Scientist: The site centres on a target valine, in a strand whose backbone edge is open to a partner. The target is an alpha-2-macroglobulin MG10 domain-containing protein from Enterobacterales, and the design is a 73-residue minibinder.

Target sequence: MNITGYPLQAPHPSSEVLKIKRTYMDLNGNPISIDRLSSGDLVAVRLDIQADRNVPDALVVDLLPAGLELENQNLAAASASLADSAPNLAEAIQDMQQANIRHTEYRDDRFVSQVAVEEYRPVTLVYLARAVTPGKYSVPAPQVESMYIPSWRATGVTPATLEVVR

Starting binder: GFPRALKLYVKVKKILPKVPFILVQRGDEYRLVGKLPNDSDYTREVMRRVAKVVRRFGARLDVRRNRIVITLQ

Modelled complex:
């Protein structure tokens, strides 16, 4: 038997089932380039996610380049649910269903959101980031994947570089 | 539209700078969703200012113990 373990699908960025697009914008909603920002500039980061099947637990991850910081850094990164929250369970579930967001985390270096994406009903997520540290940085691509079917994932396009100046 | 929803997001974030928000759009509905960090980080006066901005945009404000949701259509 030959070495038939060669996968017919090489691992690579793909958009199977899911698609994600990131757009950097000014605060008026106009697309901007981030290849040169001034320290202190505030940008809106728009993520458009779509699916051609229902993906009830899509995990969106957008790593920030080192020169940007989340404007929402006041979240505790390790906020845990307490075991004594049973009386609030129905309310918590309703709140998540109302927003169609199961979990959102703002870490120092990333935006993470778990969202339900319905077939043919795109979801747009927007968060704010601020240019802080002068320098030149690589810009990671945004990603989304199904938590239950790993091949259902997408990696978006990235401008590749950011420069922050004083 | 989207520019109007983003404008609302920015105005509300200026009033509540410590509240992490995400703007979510599905179809023609926009929701600005914030996680309130605890019940002592905002005052009645601050929330009154939020309500005034929300009303000016014709949006709906829903506030719960740990969550604020502003809906604009």
């Amino acid at each position: 038997m030959n070495i038939t373990g060669y996968p017919l699908q090489a691992p690579h960025p793909s958009s199977e089932v899911l698609k994600i697009k990131r757009t950097y914008m000014d605060l008026n909603g106009n697309p901007i380039s981030i290849d040169r920002l001034s320290s202190g500039d505030l940008v809106a980061v728009r993520l458009d996610i779509q699916a051609d099947r229902n993906v009830p637990d899509a995990l969106v991850v957008d790593l920030l380049p080192a020169g940007l910081e989340l404007e929402n850094q006041n979240l505790a990164a390790a906020s845990a649910s307490l075991a004594d929250s049973a009386p609030n369970l129905a309310e918590a579930i309703q709140d998540m269903q109302q927003a169609n967001i199961r979990h959102t985390e703002y870490r120092d270096d990333r935006f993470v959101s778990q969202v339900a994406v319905e077939e043919y009903r795109p979801v747009t997520l927007v968060y704010l980031a601020r240019a802080v540290t002068p320098g030149k940085y690589s810009v990671p691509a945004p990603q989304v994947e199904s938590m239950y079917i790993p091949s259902w994932r997408a990696t978006g396009v990235t401008p590749a570089t950011l420069e922050v100046v004083r | 539209g989207f520019p109007r929803a983003l404008k609302l997001y920015v105005k509300v974030k200026k009033i509540l700078p410590k509240v992490p928000f995400i703007l979510v759009q599905r179809g023609d509905e926009y929701r600005l969703v914030g996680k309130l960090p605890n019940d002592s980080d905002y005052t009645r006066e601050v929330m009154r200012r939020v309500a005034k901005v929300v009303r000016r945009f014709g949006a709906r404000l829903d506030v719960r113990r740990n969550r604020i949701v502003i809906t604009l259509q």

Colleague: That valine is Val126. The binder's first strand pairs alongside it, while its first helix covers neighbouring hydrophobic side chains. All structures and binding effects here are computed, not measured.

Scientist: If Val10Ala were the only change to the binder, would predicted binding stay the same?

Colleague: No, it would fall sharply. Val10, in the first helix, rests against target Leu27, and with alanine no reliable complex emerges. A lone methyl group probably cannot fill that space.

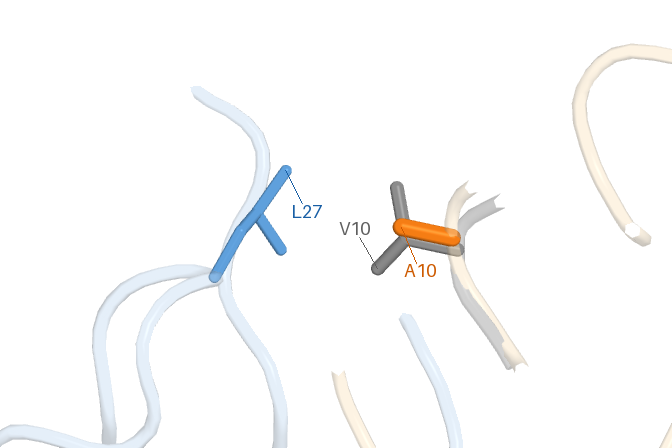
Val10Ala overlaid on the earlier pose near target Leu27, with the old side chain gray, the new one orange and target residues blue. Dashes in these pictures mark polar contacts in a single prediction; the text follows the consensus of the predictions, so the two can differ.

Scientist: Do Phe21Met and Leu23Asn together strengthen binding?

Colleague: No, predicted binding is much weaker, with no dependable pose. In the first strand, Phe21's backbone hydrogen-bonds to target Tyr106, while Leu23 pairs with target Val126 and covers its side chain. Polar asparagine plausibly suits that spot poorly, though either mutation could be responsible.

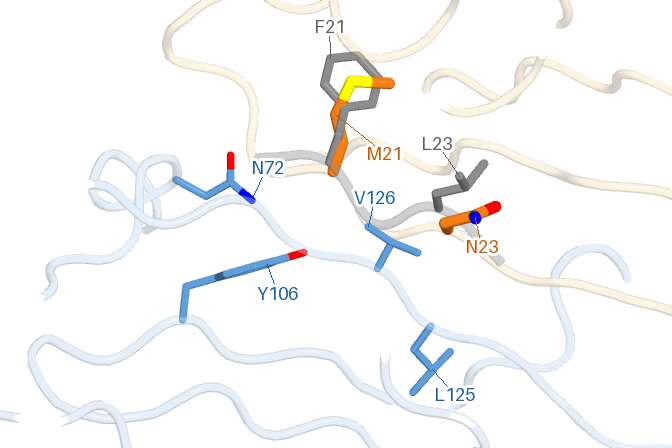
Phe21Met and Leu23Asn overlaid on the earlier pose near target Tyr106 and Val126.

Scientist: Is the effect of Leu23Thr with Gln25Phe positive, negative or null?

Colleague: Strongly negative in the prediction, and the placement becomes uncertain. These positions pair backbone to backbone with target Val126 and Thr124. Threonine offers less hydrophobic cover and phenylalanine adds bulk, so either might upset the pairing.

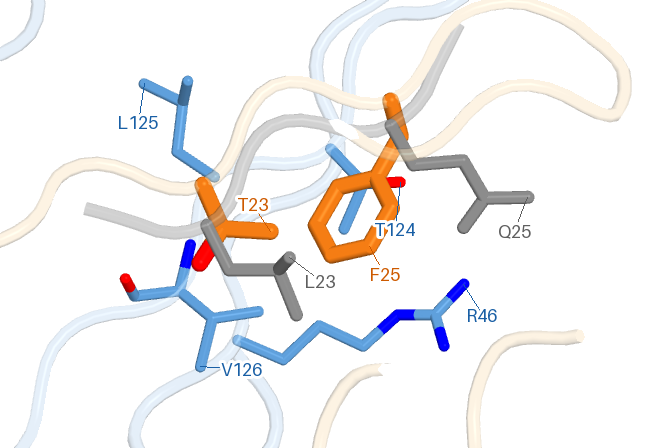
Leu23Thr and Gln25Phe overlaid on the earlier pose near target Thr124 and Val126.

Scientist: With Ala51Lys alone, would binding be unchanged?

Colleague: No, it is predicted to increase, making this the best design so far. Neither residue at this second-helix position touches the target consistently, and binder Pro20 loses its contact with target Leu75. The contacts don't explain the gain.

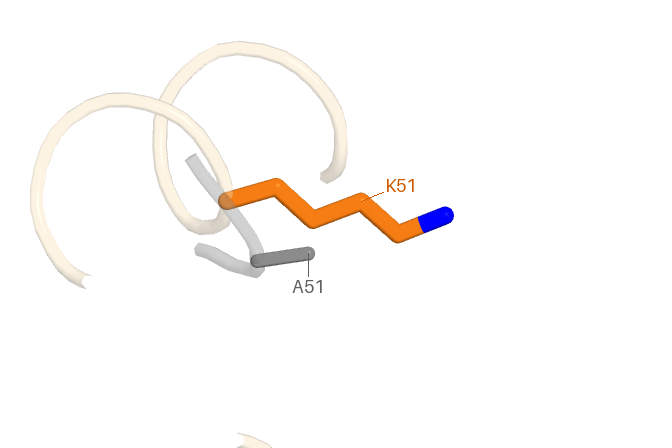
Ala51Lys, with no target residue close enough to be drawn.

Scientist: Keeping Lys51, does adding Pro20Gly and Ile22Asn strengthen binding?

Colleague: No, modelled binding drops steeply, without a credible pose. Loop residue Pro20 lies against target Asn72, and strand residue Ile22 against target Phe111. Glycine may loosen the loop, while asparagine puts an amide against an aromatic ring.

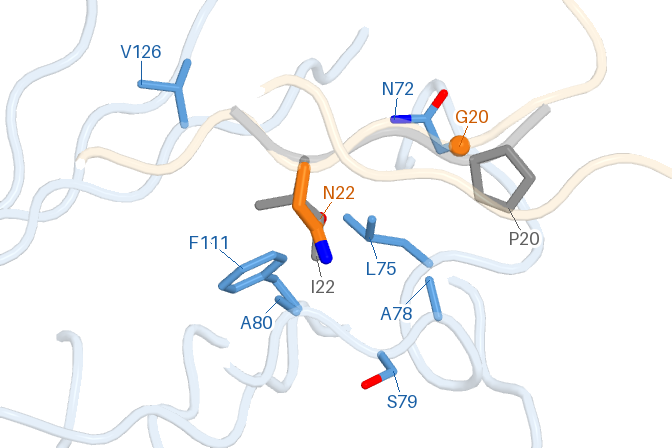
Pro20Gly and Ile22Asn overlaid on the earlier pose near target Asn72 and Phe111.

Scientist: Which way do Val24Glu and Arg31Met move affinity?

Colleague: Far downward, by prediction, and the binder finds no convincing position. Val24, in the first strand, meets target Leu125, whereas second-strand Arg31 has no persistent contact in the best design so far. Burying a charge is the likelier problem, but this pair cannot prove it.

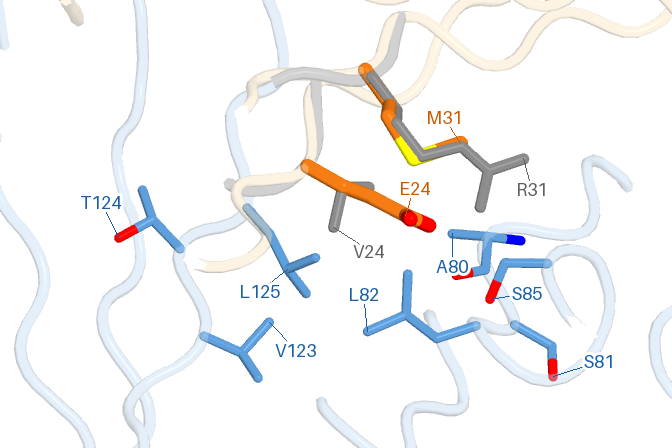
Val24Glu and Arg31Met overlaid on the earlier pose near target Val123, Thr124 and Leu125.

Scientist: Would binding stay the same with Tyr9Phe and Val69Thr?

Colleague: Yes, it is expected to stay about the same, so neither is kept. Either ring at helix position 9 lies on target Val126 and Leu128, suggesting the hydroxyl is dispensable here. Position 69, in the fourth strand, makes no lasting target contact either way.

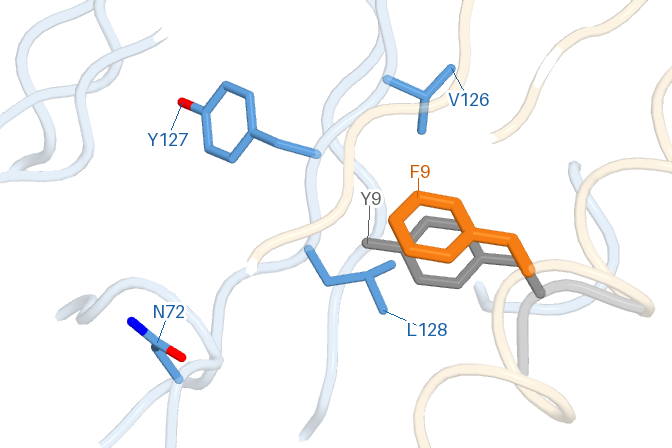
Tyr9Phe beside target Val126 and Leu128.

Scientist: Do Phe21Leu and Ile22Val tighten binding?

Colleague: Yes, predicted binding strengthens, and both join Lys51 in the best design so far. Phe21 only grazes target Asn72, whereas Leu21's backbone hydrogen-bonds to it. Val22 keeps isoleucine's contact with target Phe111 and adds target Ile101. Binder Lys13 now reaches target Asn72 and Leu128, while Pro20 leaves Asn72. Smaller hydrophobic side chains may let the strand settle better, though the credit is shared.

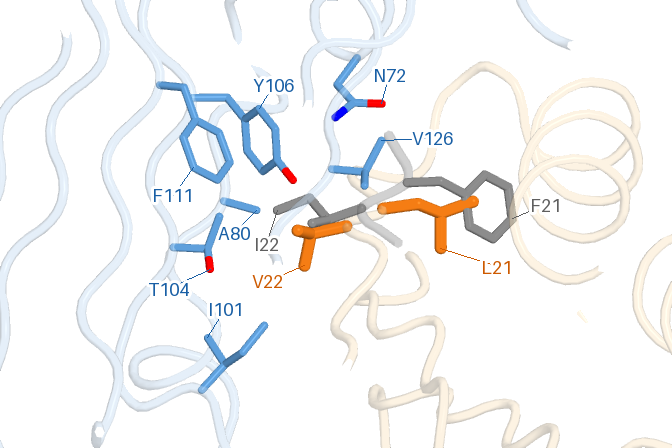
Phe21Leu and Ile22Val near target Asn72, Ile101 and Phe111.

Scientist: Is Val24Gln positive, negative or null for this design?

Colleague: Its computed effect is strongly negative, leaving no trustworthy pose. Val24 nestles against target Ile101 and Leu125. Glutamine is uncharged and the only mutation here, so polarity or extra length seems enough to spoil the fit, consistent with the glutamate candidate.

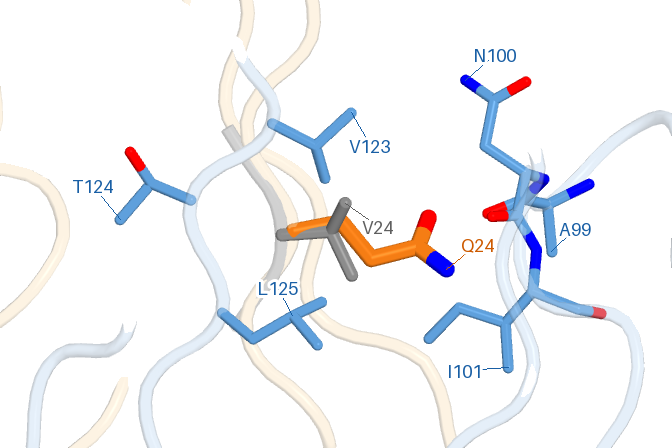
Val24Gln overlaid on the earlier pose near target Ile101 and Leu125.

Scientist: If Arg26Lys were the only difference, would binding hold?

Colleague: No, it is predicted to decrease greatly. Arg26, in the first strand, touches target Val123 and hydrogen-bonds to the backbone of target Ala116. Lysine keeps only the Val123 contact. The binder shifts: its Tyr9 gains a hydrogen bond to target Asn72, but its Val22 and Val24 leave target Ile101. Arginine's reach and hydrogen-bonding geometry apparently matter beyond its charge.

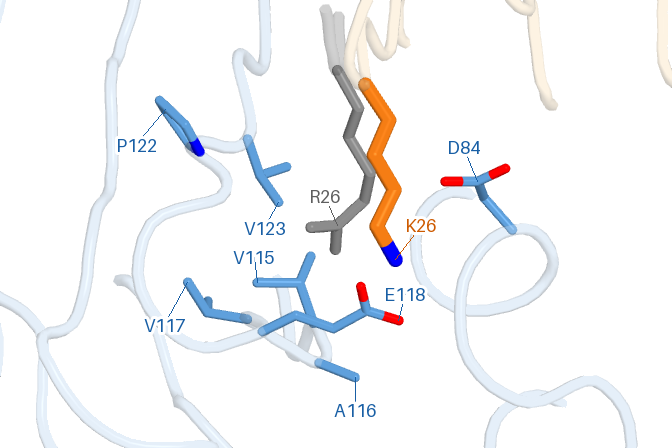
Arg26Lys near target Ala116 and Val123.

Scientist: Does Pro20Leu strengthen binding?

Colleague: No, modelled binding gets weaker. Proline now sits against target Tyr106, while leucine contacts target Asn72 instead. Binder Lys13 trades its packing on Asn72 for a hydrogen bond to target Glu71's backbone. Proline's ring may hold the loop in a useful shape, which would also fit the glycine candidate.

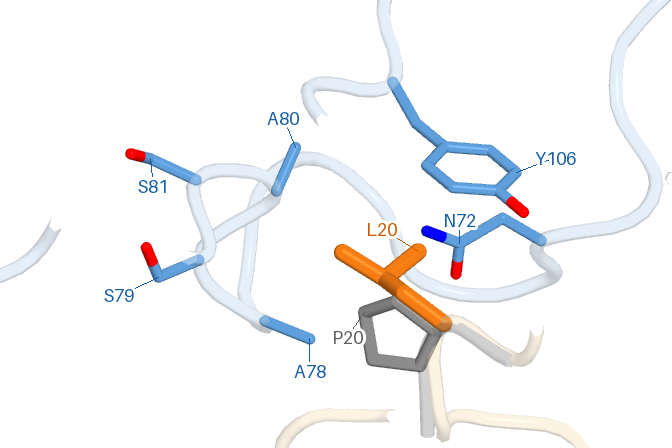
Pro20Leu near target Asn72 and Tyr106.

Scientist: What is the effect of Leu6Phe with Lys35Arg?

Colleague: Heavily negative for predicted affinity. Helix residue Leu6 fits against target Leu27 and Ala44. Phenylalanine spreads further, onto target Met25, Asn28, Gly29 and Val126, but binder Tyr9, Val10 and Val22 lose contacts with target Tyr127, Leu27 and Ile101, respectively. The ring may prop the helix away. Second-strand position 35 also loses its faint touch around target Leu82, so the cause isn't isolated.

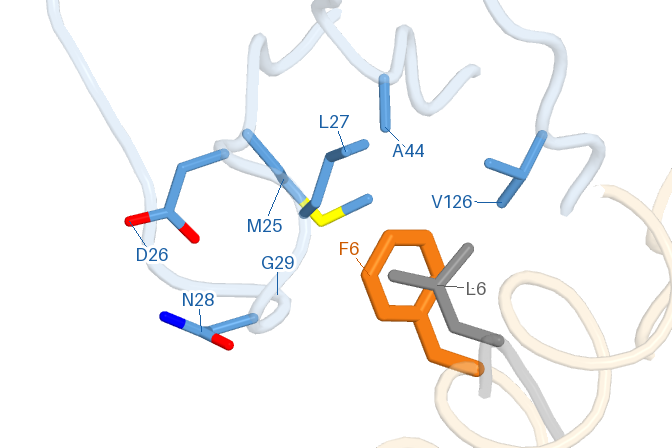
Leu6Phe near target Met25, Leu27, Ala44 and Val126.

Scientist: Would Leu6Val with Lys35Ser leave binding unchanged?

Colleague: No, computed binding would fall a long way. Val6 keeps target Leu27 but swaps Ala44 for the loop residues Asn28 and Gly29, and Ser35 has no stable contact. Binder Lys13 stops packing on target Asn72, although binder Val24 gains target Ala99. Leucine may be the best-fitting size, but both position 6 candidates also remove Lys35.

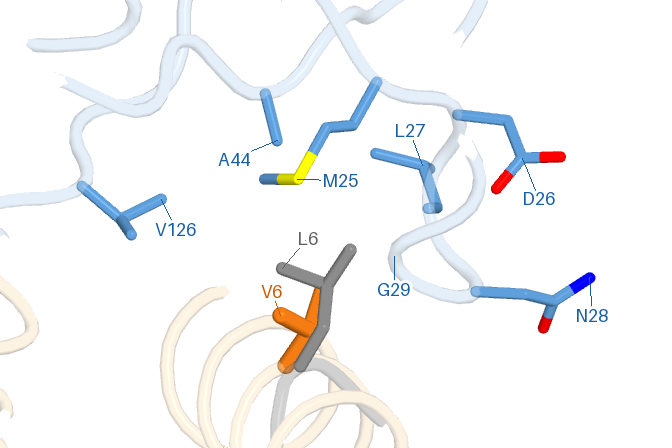
Leu6Val near target Leu27, Asn28, Gly29 and Ala44.

Scientist: Does Phe2Tyr improve binding?

Colleague: No, predicted binding is far weaker, with no well-defined pose. Phe2, at the start of the first helix, lies against target Met25, Arg46 and Val126. The added hydroxyl may lack room or a hydrogen-bond partner there.

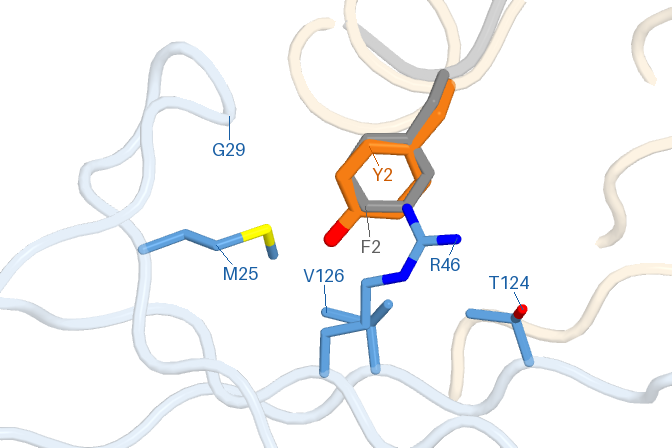
Phe2Tyr overlaid on the earlier pose near target Met25, Arg46 and Val126.

Scientist: Are Val22Thr and Arg65Tyr positive, negative or null together?

Colleague: Very negative in the prediction, and the pose is unresolved. Threonine resembles valine in shape but brings a hydroxyl to target Ile101 and Phe111, echoing the polar asparagine candidate. Loop residue Arg65 only brushes target Pro87 and Glu91, though losing its charge could contribute.

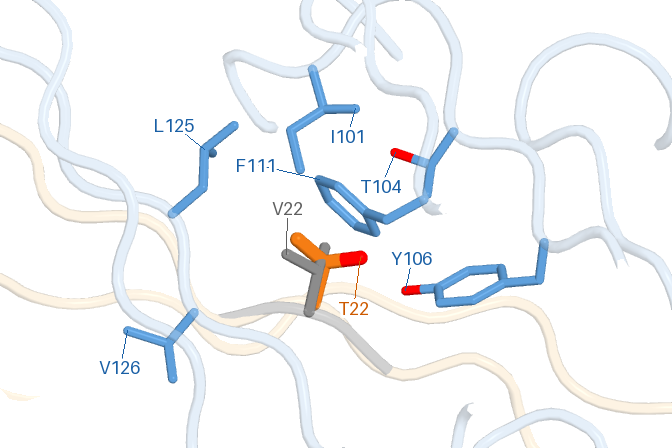
Val22Thr overlaid on the earlier pose near target Ile101 and Phe111.

Scientist: With Lys13Ala and Lys18Asn, would binding stay the same?

Colleague: No, it is predicted to rise, and both are kept. Helix residue Lys13 touches target Glu71, Asn72 and Leu128 and hydrogen-bonds to Asn72. Ala13 bonds to Asn72 through its backbone, as binder Leu16 now does too. In the loop, Lys18 rests on target Leu75, whereas Asn18 skims target Asn72 through Asn74. Binder Tyr9 gains a hydrogen bond to target Leu128's backbone, Val22 exchanges target Ile101 for Leu125, and Gln25 loses its packing on target Thr124. Shorter side chains may let Asn72 approach the binder's backbone, but neither mutation is isolated.

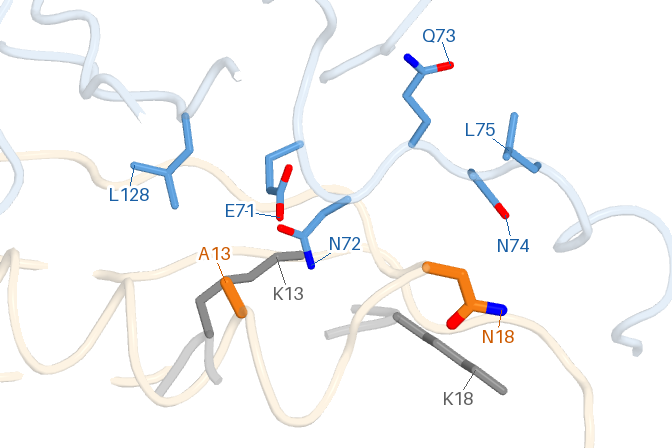
Lys13Ala and Lys18Asn near target Glu71, Asn72, Leu75 and Leu128.

Scientist: Which design comes out best overall?

Colleague: That one, combining Lys13Ala, Lys18Asn, Phe21Leu, Ile22Val and Ala51Lys. It is predicted to bind far better than the start, with a confidently modelled interface.

Final binder: GFPRALKLYVKVAKILPNVPLVLVQRGDEYRLVGKLPNDSDYTREVMRRVKKVVRRFGARLDVRRNRIVITLQ

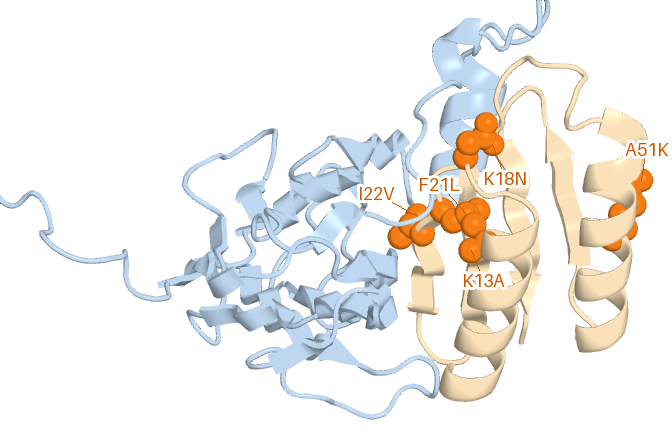
The final complex, with the target pale blue, the binder pale orange and side chains that differ from the start as orange spheres.

Scientist: So what does this target want from a binder?

Colleague: The predictions favor a strand pairing through Leu23 and Gln25 with target Val126 and Thr124. Compact hydrophobic residues at binder positions 22 and 24 cover target Ile101, Phe111 and Leu125, with Pro20 and Leu21 leading in and Arg26 reaching target Ala116's backbone. On the helix, they favor Phe2, Leu6, Val10 and an aromatic ring at position 9, covering target Met25, Leu27, Ala44, Val126 and Leu128. Short side chains at binder positions 13 and 18, supported only as a pair, accompany backbone bonds to target Asn72. The predictions argue against polar groups at the strand's hydrophobic contacts, resizing the helix's packing residues, and assuming that tyrosine can replace Phe2 or lysine can replace Arg26.